Interviewer: The target is an AsnC/Lrp transcription regulator ligand-binding domain protein from Thermoproteaceae: MFEIFILVQTKVGKAFQVTEQIRSIPGIKSTYTVTGPYDIIASMEIENIESLEDIIKRIHAIDGVERTLTAMVIKKY

The starting binder is a 115-residue nanobody: QLQLVESGGGLVQAGGSMRLSCAASRNIDNLSTGWHRQAPGKQRELVAKMLFDKTTYADSVKGRFTISRDNTKNTVYLQMNSLKVEDTAVYYCAALDYNTAETYWGQGTQVTVSS

This is the structural model for those sequences.
């Protein structure tokens, strides 16, 4: 079991629609709209790599997604 | 663009061991890397995957196969022990880039296990 954050940059005007679609993906724990160079942060806890790969592919299939960055938690304090 | 090149396949007797290598053309730090195999007349199936220190194995190979990698050499390995005739297949190296969702495949290396 490990925790993953995916930062998502969307096309102008698409952040709300993309957020809604991300929230519907099985395995997503929380979704946040944020300030800065990315528009959305999605969090998840996964048991295996296949779950992460599936979620990443689903996010990239959403109309309006431009870029993603995946951050894996190494240690929680 | 990522190229993956497998090596180390060949003929081995049942019960034997073999190590496959997969050389990547660039840094693999942000990649999920793994091995799939396809036996004659069957669908390609996952053998093992690795991301960071996390691994996943097919049930049929657990305890016999070990995936590892050396990020400084951009190389992924599959150590195969206690080989069975059923392990005969073409083994493919695969990688997924988590920032682009792009999947890359090698050309495959034949592993033949004889009784």
């Amino acid at each position: 079991m490990f925790e993953i954050f995916i930062l998502v940059q969307t096309k102008v005007g698409k952040a709300f629609q993309v957020t809604e679609q991300i929230r519907s993906i099985p395995g997503i724990k929380s979704t946040y709209t944020v300030t800065g160079p990315y528009d959305i942060i999605a969090s998840m806890e996964i048991e295996n790599i296949e779950s992460l790969e599936d979620i990443i592919k689903r996010i990239h299939a959403i109309d309006g997604v431009e870029r993603t960055l995946t951050a894996m938690v190494i240690k929680k304090y | 663009q990522l190229q993956l090149v497998e090596s180390g396949g060949g003929l081995v007797q049942a019960g034997g061991s073999m190590r496959l290598s997969c050389a990547a053309s660039r840094n693999i730090d942000n990649l999920s890397t793994g091995w799939h195999r396809q036996a004659p007349g069957k669908q390609r199936e996952l053998v093992a995957k690795m991301l960071f220190d996390k691994t996943t194995y097919a049930d049929s190979v657990k305890g016999r196969f070990t995936i590892s990698r050396d990020n400084t050499k951009n190389t992924v390995y599959l150590q195969m022990n206690s080989l069975k005739v059923e392990d005969t297949a073409v083994y493919y190296c695969a990688a997924l880039d988590y920032n682009t969702a792009e999947t890359y495949w090698g050309q495959g290396t034949q592993v033949t296990v004889s009784s």

Where do they meet?

Designer: The target offers a helix carrying Ile49, Glu53, Ile56 and His60, beside strands bearing Phe2, Thr68, Thr70 and Met72. The binder's CDR2 covers the hydrophobic patch around target Ile49, its Ser32 and Lys49 engage target Glu53, and its CDR3 lies across helix and strand. Numbering is sequential along each chain, with no antibody scheme. All structures and binding outcomes here are computed rather than measured.

Interviewer: The first round pairs the binder edits Met50→Ile and Leu96→Ile. Met50 grazes target Ile49, and Leu96 rests on target Glu53. Would this variant bind more weakly or more strongly than the start, our reference?

Designer: More weakly, most likely. The prediction finds no reliable placement for it, so there are no new contacts to read, and neither edit can be singled out.

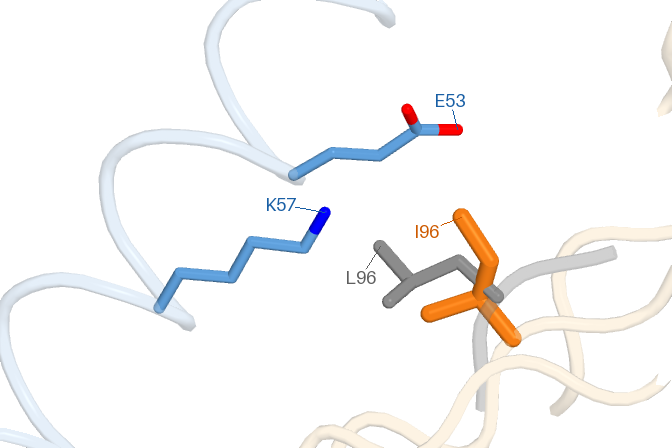
Binder Leu96→Ile, with the old side chain gray, the new one orange, and target Glu53 and Lys57 blue. Only one of the repeated predictions is pictured each time, with dashes for its possible hydrogen bonds; the text counts only contacts that most of the models share.

Interviewer: Binder Ala101 sits against target His60. Does Ala101→Val reduce affinity?

Designer: Yes, predicted affinity seems to decrease, and the binding pose becomes uncertain. Valine adds two methyl groups close to the backbone, perhaps more than this spot can hold.

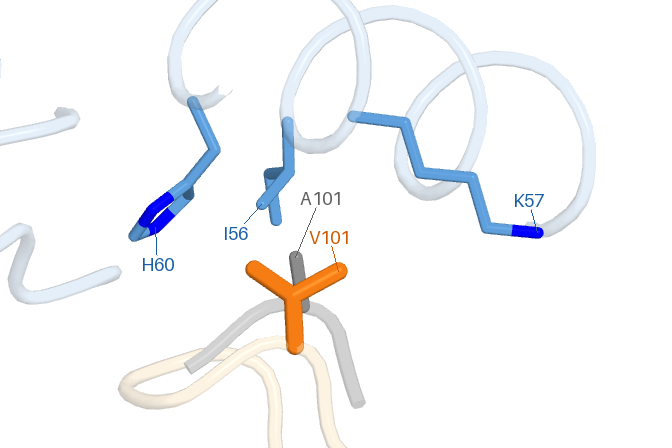
Binder Ala101→Val beside target Ile56, Lys57 and His60.

Interviewer: Binder Thr56 brushes target Ile49 and Glu50, while Leu96 lies on target Glu53. How is binding affected by Thr56→Gly with Leu96→Ile?

Designer: Negatively, in the prediction, with no dependable pose. Both variants containing Ile96 lose ground, which casts suspicion on its branching near the backbone, but that edit never appears alone.

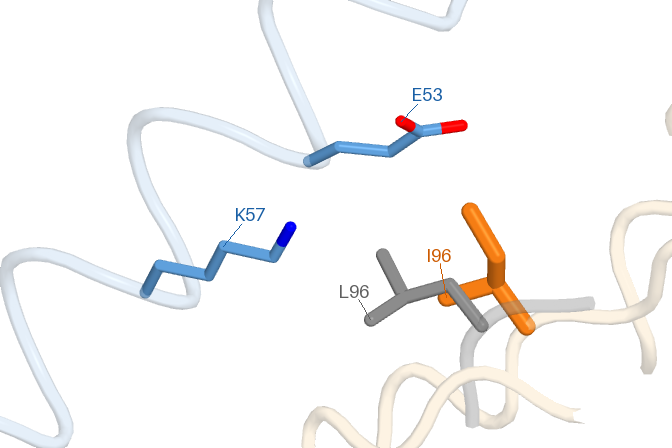
Binder Leu96→Ile near target Glu53 and Lys57.

Interviewer: In CDR3, Tyr98 touches target Leu52, Glu53, Ile56 and Thr70, and its backbone hydrogen-bonds to that threonine. Could Tyr98→Leu boost binding?

Designer: Yes, a large boost is predicted, and this becomes the reference. Leu98 contacts target Thr70 and makes a backbone hydrogen bond to target Thr68, with which binder Asn99 gains a backbone-to-backbone bond. Shedding the bulky ring may let the loop settle against the strand.

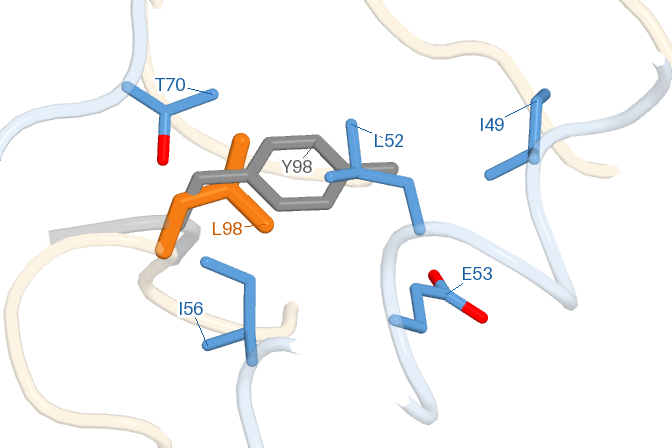
Binder Tyr98→Leu among target Leu52, Glu53, Ile56 and Thr70.

Interviewer: Binder Leu96 now touches target Glu53 and Lys57. Following Leu96→Phe, how does binding compare with the reference?

Designer: It is predicted to bind better, so Phe96 is kept. The ring retains both neighbours and reaches target Ile56, plausibly covering more of the helix's nonpolar surface. Nearby, binder Leu98 gains target Ile56, binder Ala101 meets target Lys57, and binder Asn99 bonds to the backbone of target Thr70. The two new bonds to target Thr68 disappear, as does binder Ser32's packing against target Glu53.

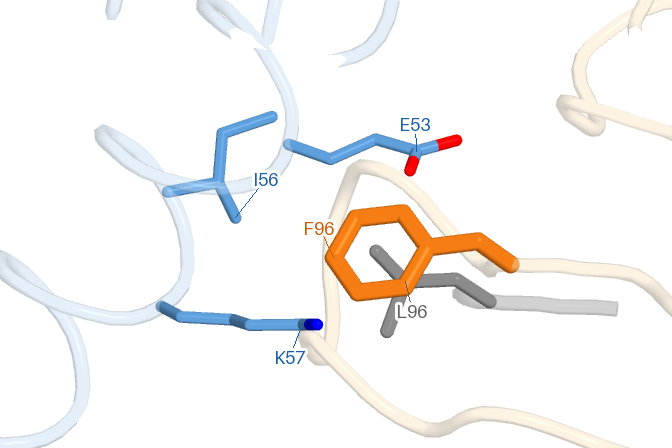
Binder Leu96→Phe beside target Glu53, Ile56 and Lys57.

Interviewer: Thr55, in CDR2, has no lasting contact with the target. With Thr55→Met, would binding suffer?

Designer: No, it is expected to hold steady. Methionine finds no consistent partner either, which probably explains the indifference. The reference keeps threonine.

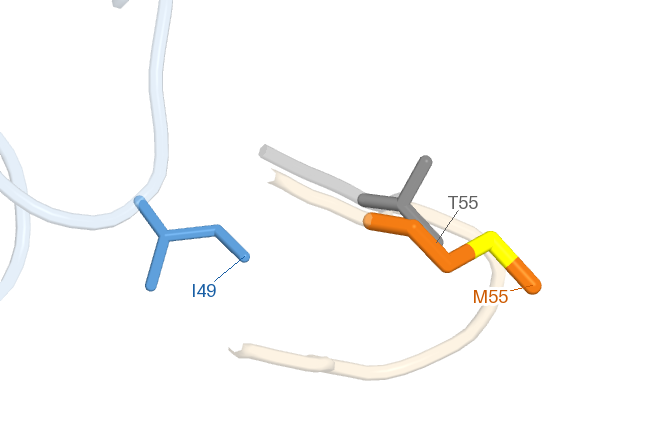
Binder Thr55→Met, shown with target Ile49.

Interviewer: Binder Lys54 lies against target Phe2 and Ile49. Would the Lys54→Tyr variant be a weaker or a stronger binder?

Designer: Weaker, the prediction suggests. Tyrosine touches target Phe2 and Met72, and binder Thr56 gains a hydrogen bond to target Glu50. However, binder Lys49 loses its packing against target Ile49 and Glu53, and binder Asn99 its bond to target Thr70. Fitting the rigid ring may disturb the wider interface.

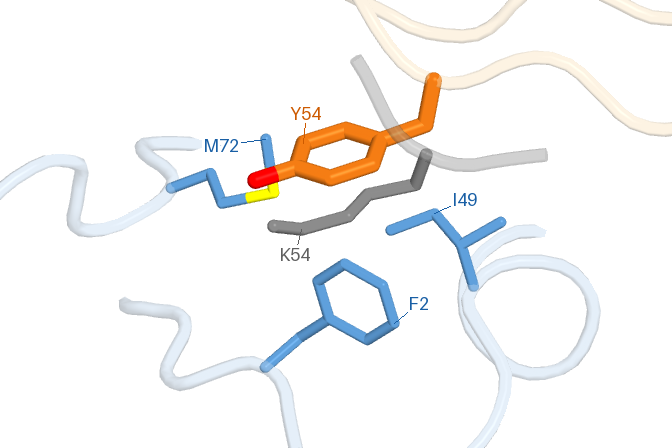
Binder Lys54→Tyr with target Phe2, Ile49 and Met72.

Interviewer: This round combines Phe52→Leu and Lys54→Arg. Phe52 leans on target Met72, and Lys54 on target Phe2 and Ile49. Does the pair reduce affinity?

Designer: No, computed affinity seems to increase, and both edits enter the reference. Leu52 still meets target Met72. Arg54 lies against target Met1 and Phe2 and hydrogen-bonds to the backbone of that Met1. Arginine's reach may help, though the credit could belong to either edit.

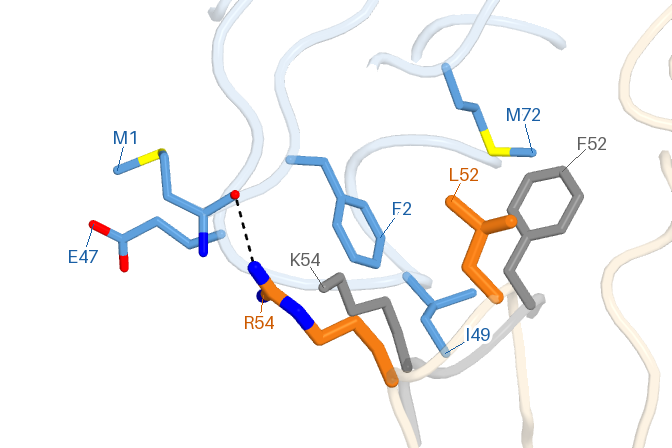
Binder Phe52→Leu and Lys54→Arg with target Met1, Phe2, Ile49 and Met72.

Interviewer: With Leu52 on target Met72 and Arg54 on target Met1 and Phe2, how is binding affected by Leu52→Asn and Arg54→Glu?

Designer: It isn't, really, as modelled, so the reference stands. Asn52 keeps target Met72, and Glu54 touches target Phe2 and Ile49. Unless the edits offset each other, this suggests position 54 needs no positive charge: the side chain's carbon stretch may be what counts.

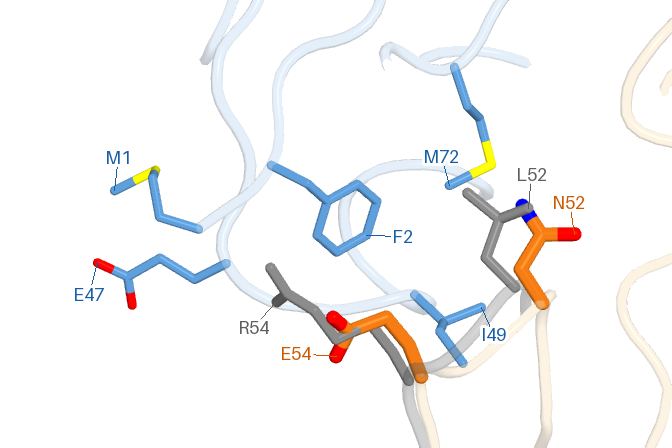
Binder Leu52→Asn and Arg54→Glu with target Met1, Phe2, Ile49 and Met72.

Interviewer: Binder Phe96 covers target Glu53, Ile56 and Lys57. Binder Asn99 hydrogen-bonds through its backbone to target His60 and Thr68, and through its side chain to the backbone of target Thr70. Could Phe96→His with Asn99→Tyr boost binding?

Designer: No, predicted binding falls sharply, and no convincing complex emerges. Histidine is more polar than phenylalanine, and tyrosine lacks asparagine's amide, so either could contribute.

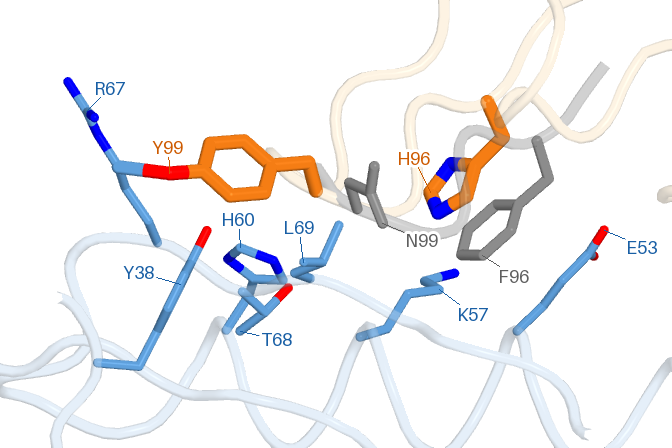
Binder Phe96→His and Asn99→Tyr with target Glu53, Lys57, His60, Thr68 and Leu69.

Interviewer: In CDR1, Ser32 hydrogen-bonds to target Glu53. Following Ser32→Asn, how does the binder compare with the reference?

Designer: It is predicted to bind worse. Asparagine preserves the bond, but binder Lys49 no longer nestles against target Ile49 and Glu53. The larger residue may crowd that lysine, so keeping a hydrogen bond is no guarantee of keeping the fit.

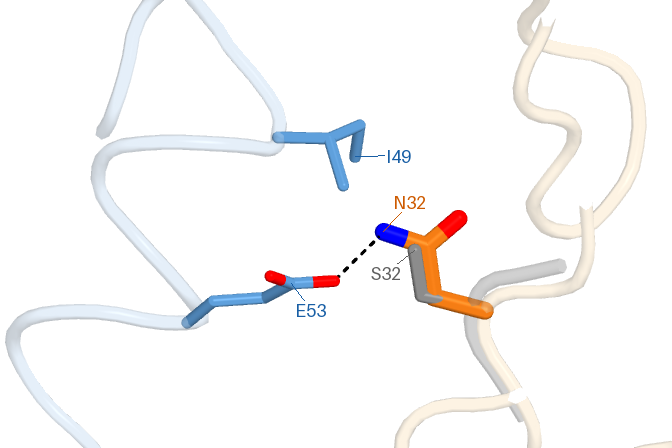
Binder Ser32→Asn near target Ile49 and Glu53.

Interviewer: Binder Phe96 lies on the target helix, while Leu98 touches target Leu52, Ile56 and Thr70, with a backbone bond to the last. If Phe96→Arg and Leu98→Ile were made, would binding suffer?

Designer: Yes, badly, according to the prediction, which cannot place the binder with confidence. Arginine would put a positive charge near target Lys57 and hydrophobic Ile56. That is a possible cause, but this round cannot separate the edits.

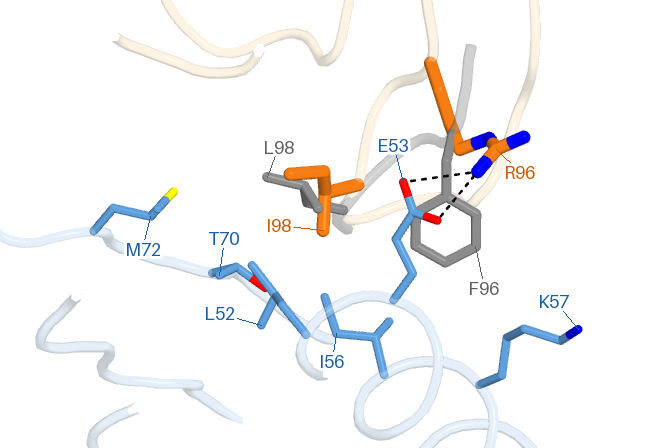
Binder Phe96→Arg and Leu98→Ile with target Leu52, Glu53, Ile56, Lys57 and Thr70.

Interviewer: Binder Thr100 only skims target His60. Would Thr100→His make binding weaker or stronger?

Designer: Weaker, most likely, going by the prediction. Histidine makes the same glancing contact, so the contacts don't explain the loss.

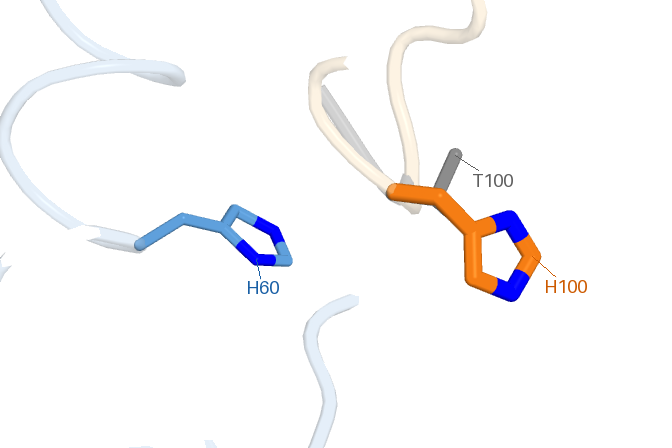
Binder Thr100→His beside target His60.

Interviewer: Binder Arg54 still engages target Met1 and Phe2, and Leu98 target Leu52, Ile56 and Thr70. Does Arg54→Met with Leu98→Val reduce affinity?

Designer: No, modelled affinity seems to rise, and both are carried forward. Met54 gives up target Met1 and lies across target Phe2, Ile46 and Ile49. Val98 leaves target Leu52 but keeps the other contacts, including the backbone bond. A flexible, nonpolar methionine plausibly suits that hydrophobic patch, though its share of the gain is unknown.

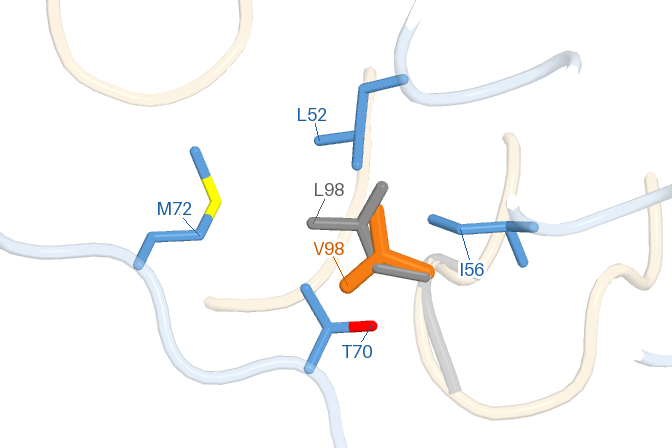
Binder Leu98→Val with target Leu52, Ile56, Thr70 and Met72.

Interviewer: Binder Val98 now sits against target Ile56 and Thr70. How is binding affected by Val98→Ile?

Designer: Hardly at all, in the prediction, so valine stays. Isoleucine makes the same contacts and backbone bond. That tolerance points to Arg96 as the likelier trouble in their earlier pairing, although position 54 differs between the two variants.

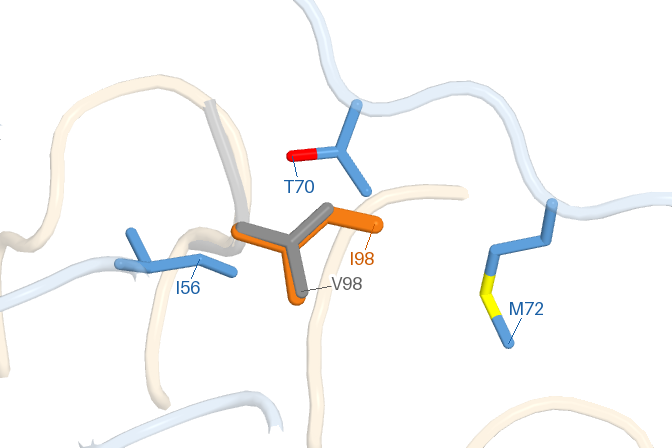
Binder Val98→Ile with target Ile56, Thr70 and Met72.

Interviewer: Binder Ser32 bonds to target Glu53, and Met54 spans target Phe2, Ile46 and Ile49. Could Ser32→Leu with Met54→Ala boost binding?

Designer: No, it is expected to reduce binding greatly. Leu32 touches target Ile49, but its side chain cannot hydrogen-bond to the glutamate, and Ala54 reaches only target Phe2. Losing a polar anchor and hydrophobic coverage together probably accounts for the drop.

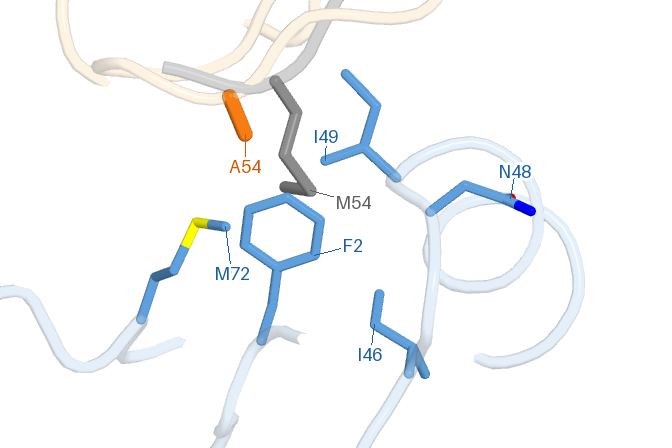
Binder Met54→Ala with target Phe2, Ile46 and Ile49.

Interviewer: Binder Asn99 bonds to target His60, Thr68 and Thr70. If Asn99→Tyr were made alone, would binding suffer?

Designer: Yes, predicted binding would suffer. Tyr99 keeps the backbone bonds to target His60 and Thr68 and rests against target Leu69 and Thr70, but the side-chain bond to the strand is gone. The added packing apparently cannot replace it.

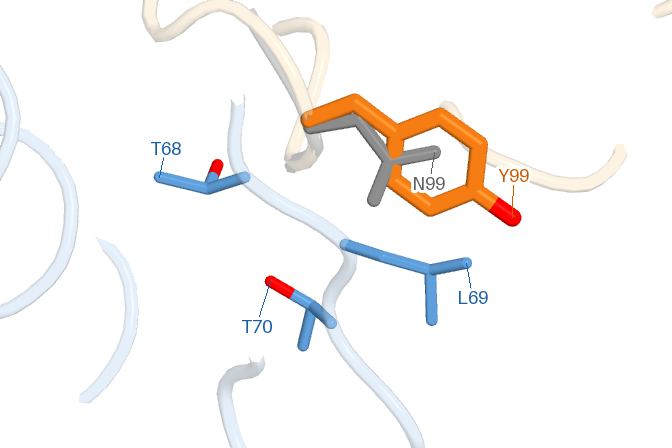
Binder Asn99→Tyr beside target Thr68, Leu69 and Thr70.

Interviewer: Which design ranks best overall?

Designer: The one carrying Phe52→Leu, Lys54→Met, Leu96→Phe and Tyr98→Val. It is predicted to bind far better than the start, with a confidently modelled interface.

Its sequence is: QLQLVESGGGLVQAGGSMRLSCAASRNIDNLSTGWHRQAPGKQRELVAKMLLDMTTYADSVKGRFTISRDNTKNTVYLQMNSLKVEDTAVYYCAAFDVNTAETYWGQGTQVTVSS

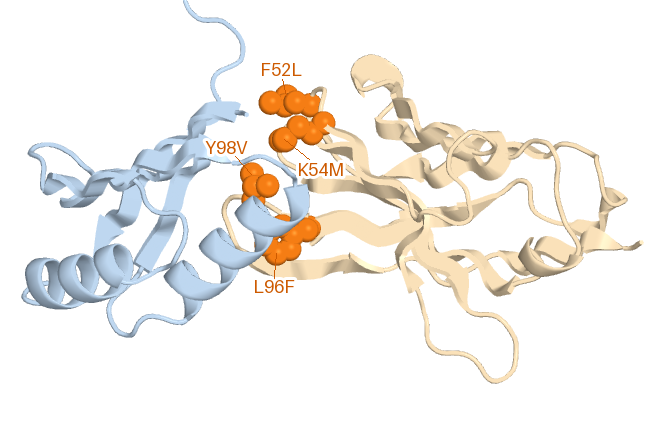
The whole final complex, with the target pale blue, the binder pale orange, and side chains that differ from the start as orange spheres.

Interviewer: What does this target want from a binder?

Designer: In CDR3, the predictions favor phenylalanine at 96 against the target helix and an aliphatic residue at 98, whether leucine, valine or isoleucine, against target Ile56 and Thr70. They also favor asparagine at 99 to hydrogen-bond with the strand, threonine over histidine at 100, and a small alanine at 101 beside target His60.

Target Glu53 is best served by binder Ser32, alongside a salt bridge from binder Lys49. The patch of target Phe2, Ile46, Ile49 and Met72 is covered by binder Leu51, Leu52 and Met54, with a long, flexible side chain apparently preferred at 54. Binder positions 49 and 51 are never varied, so their roles rest on contacts alone.

The predictions argue against tyrosine at binder positions 54, 98 and 99 and against extra bulk at 32 and 101. Less certainly, since the evidence comes from paired edits, they also disfavor isoleucine, histidine or arginine at 96.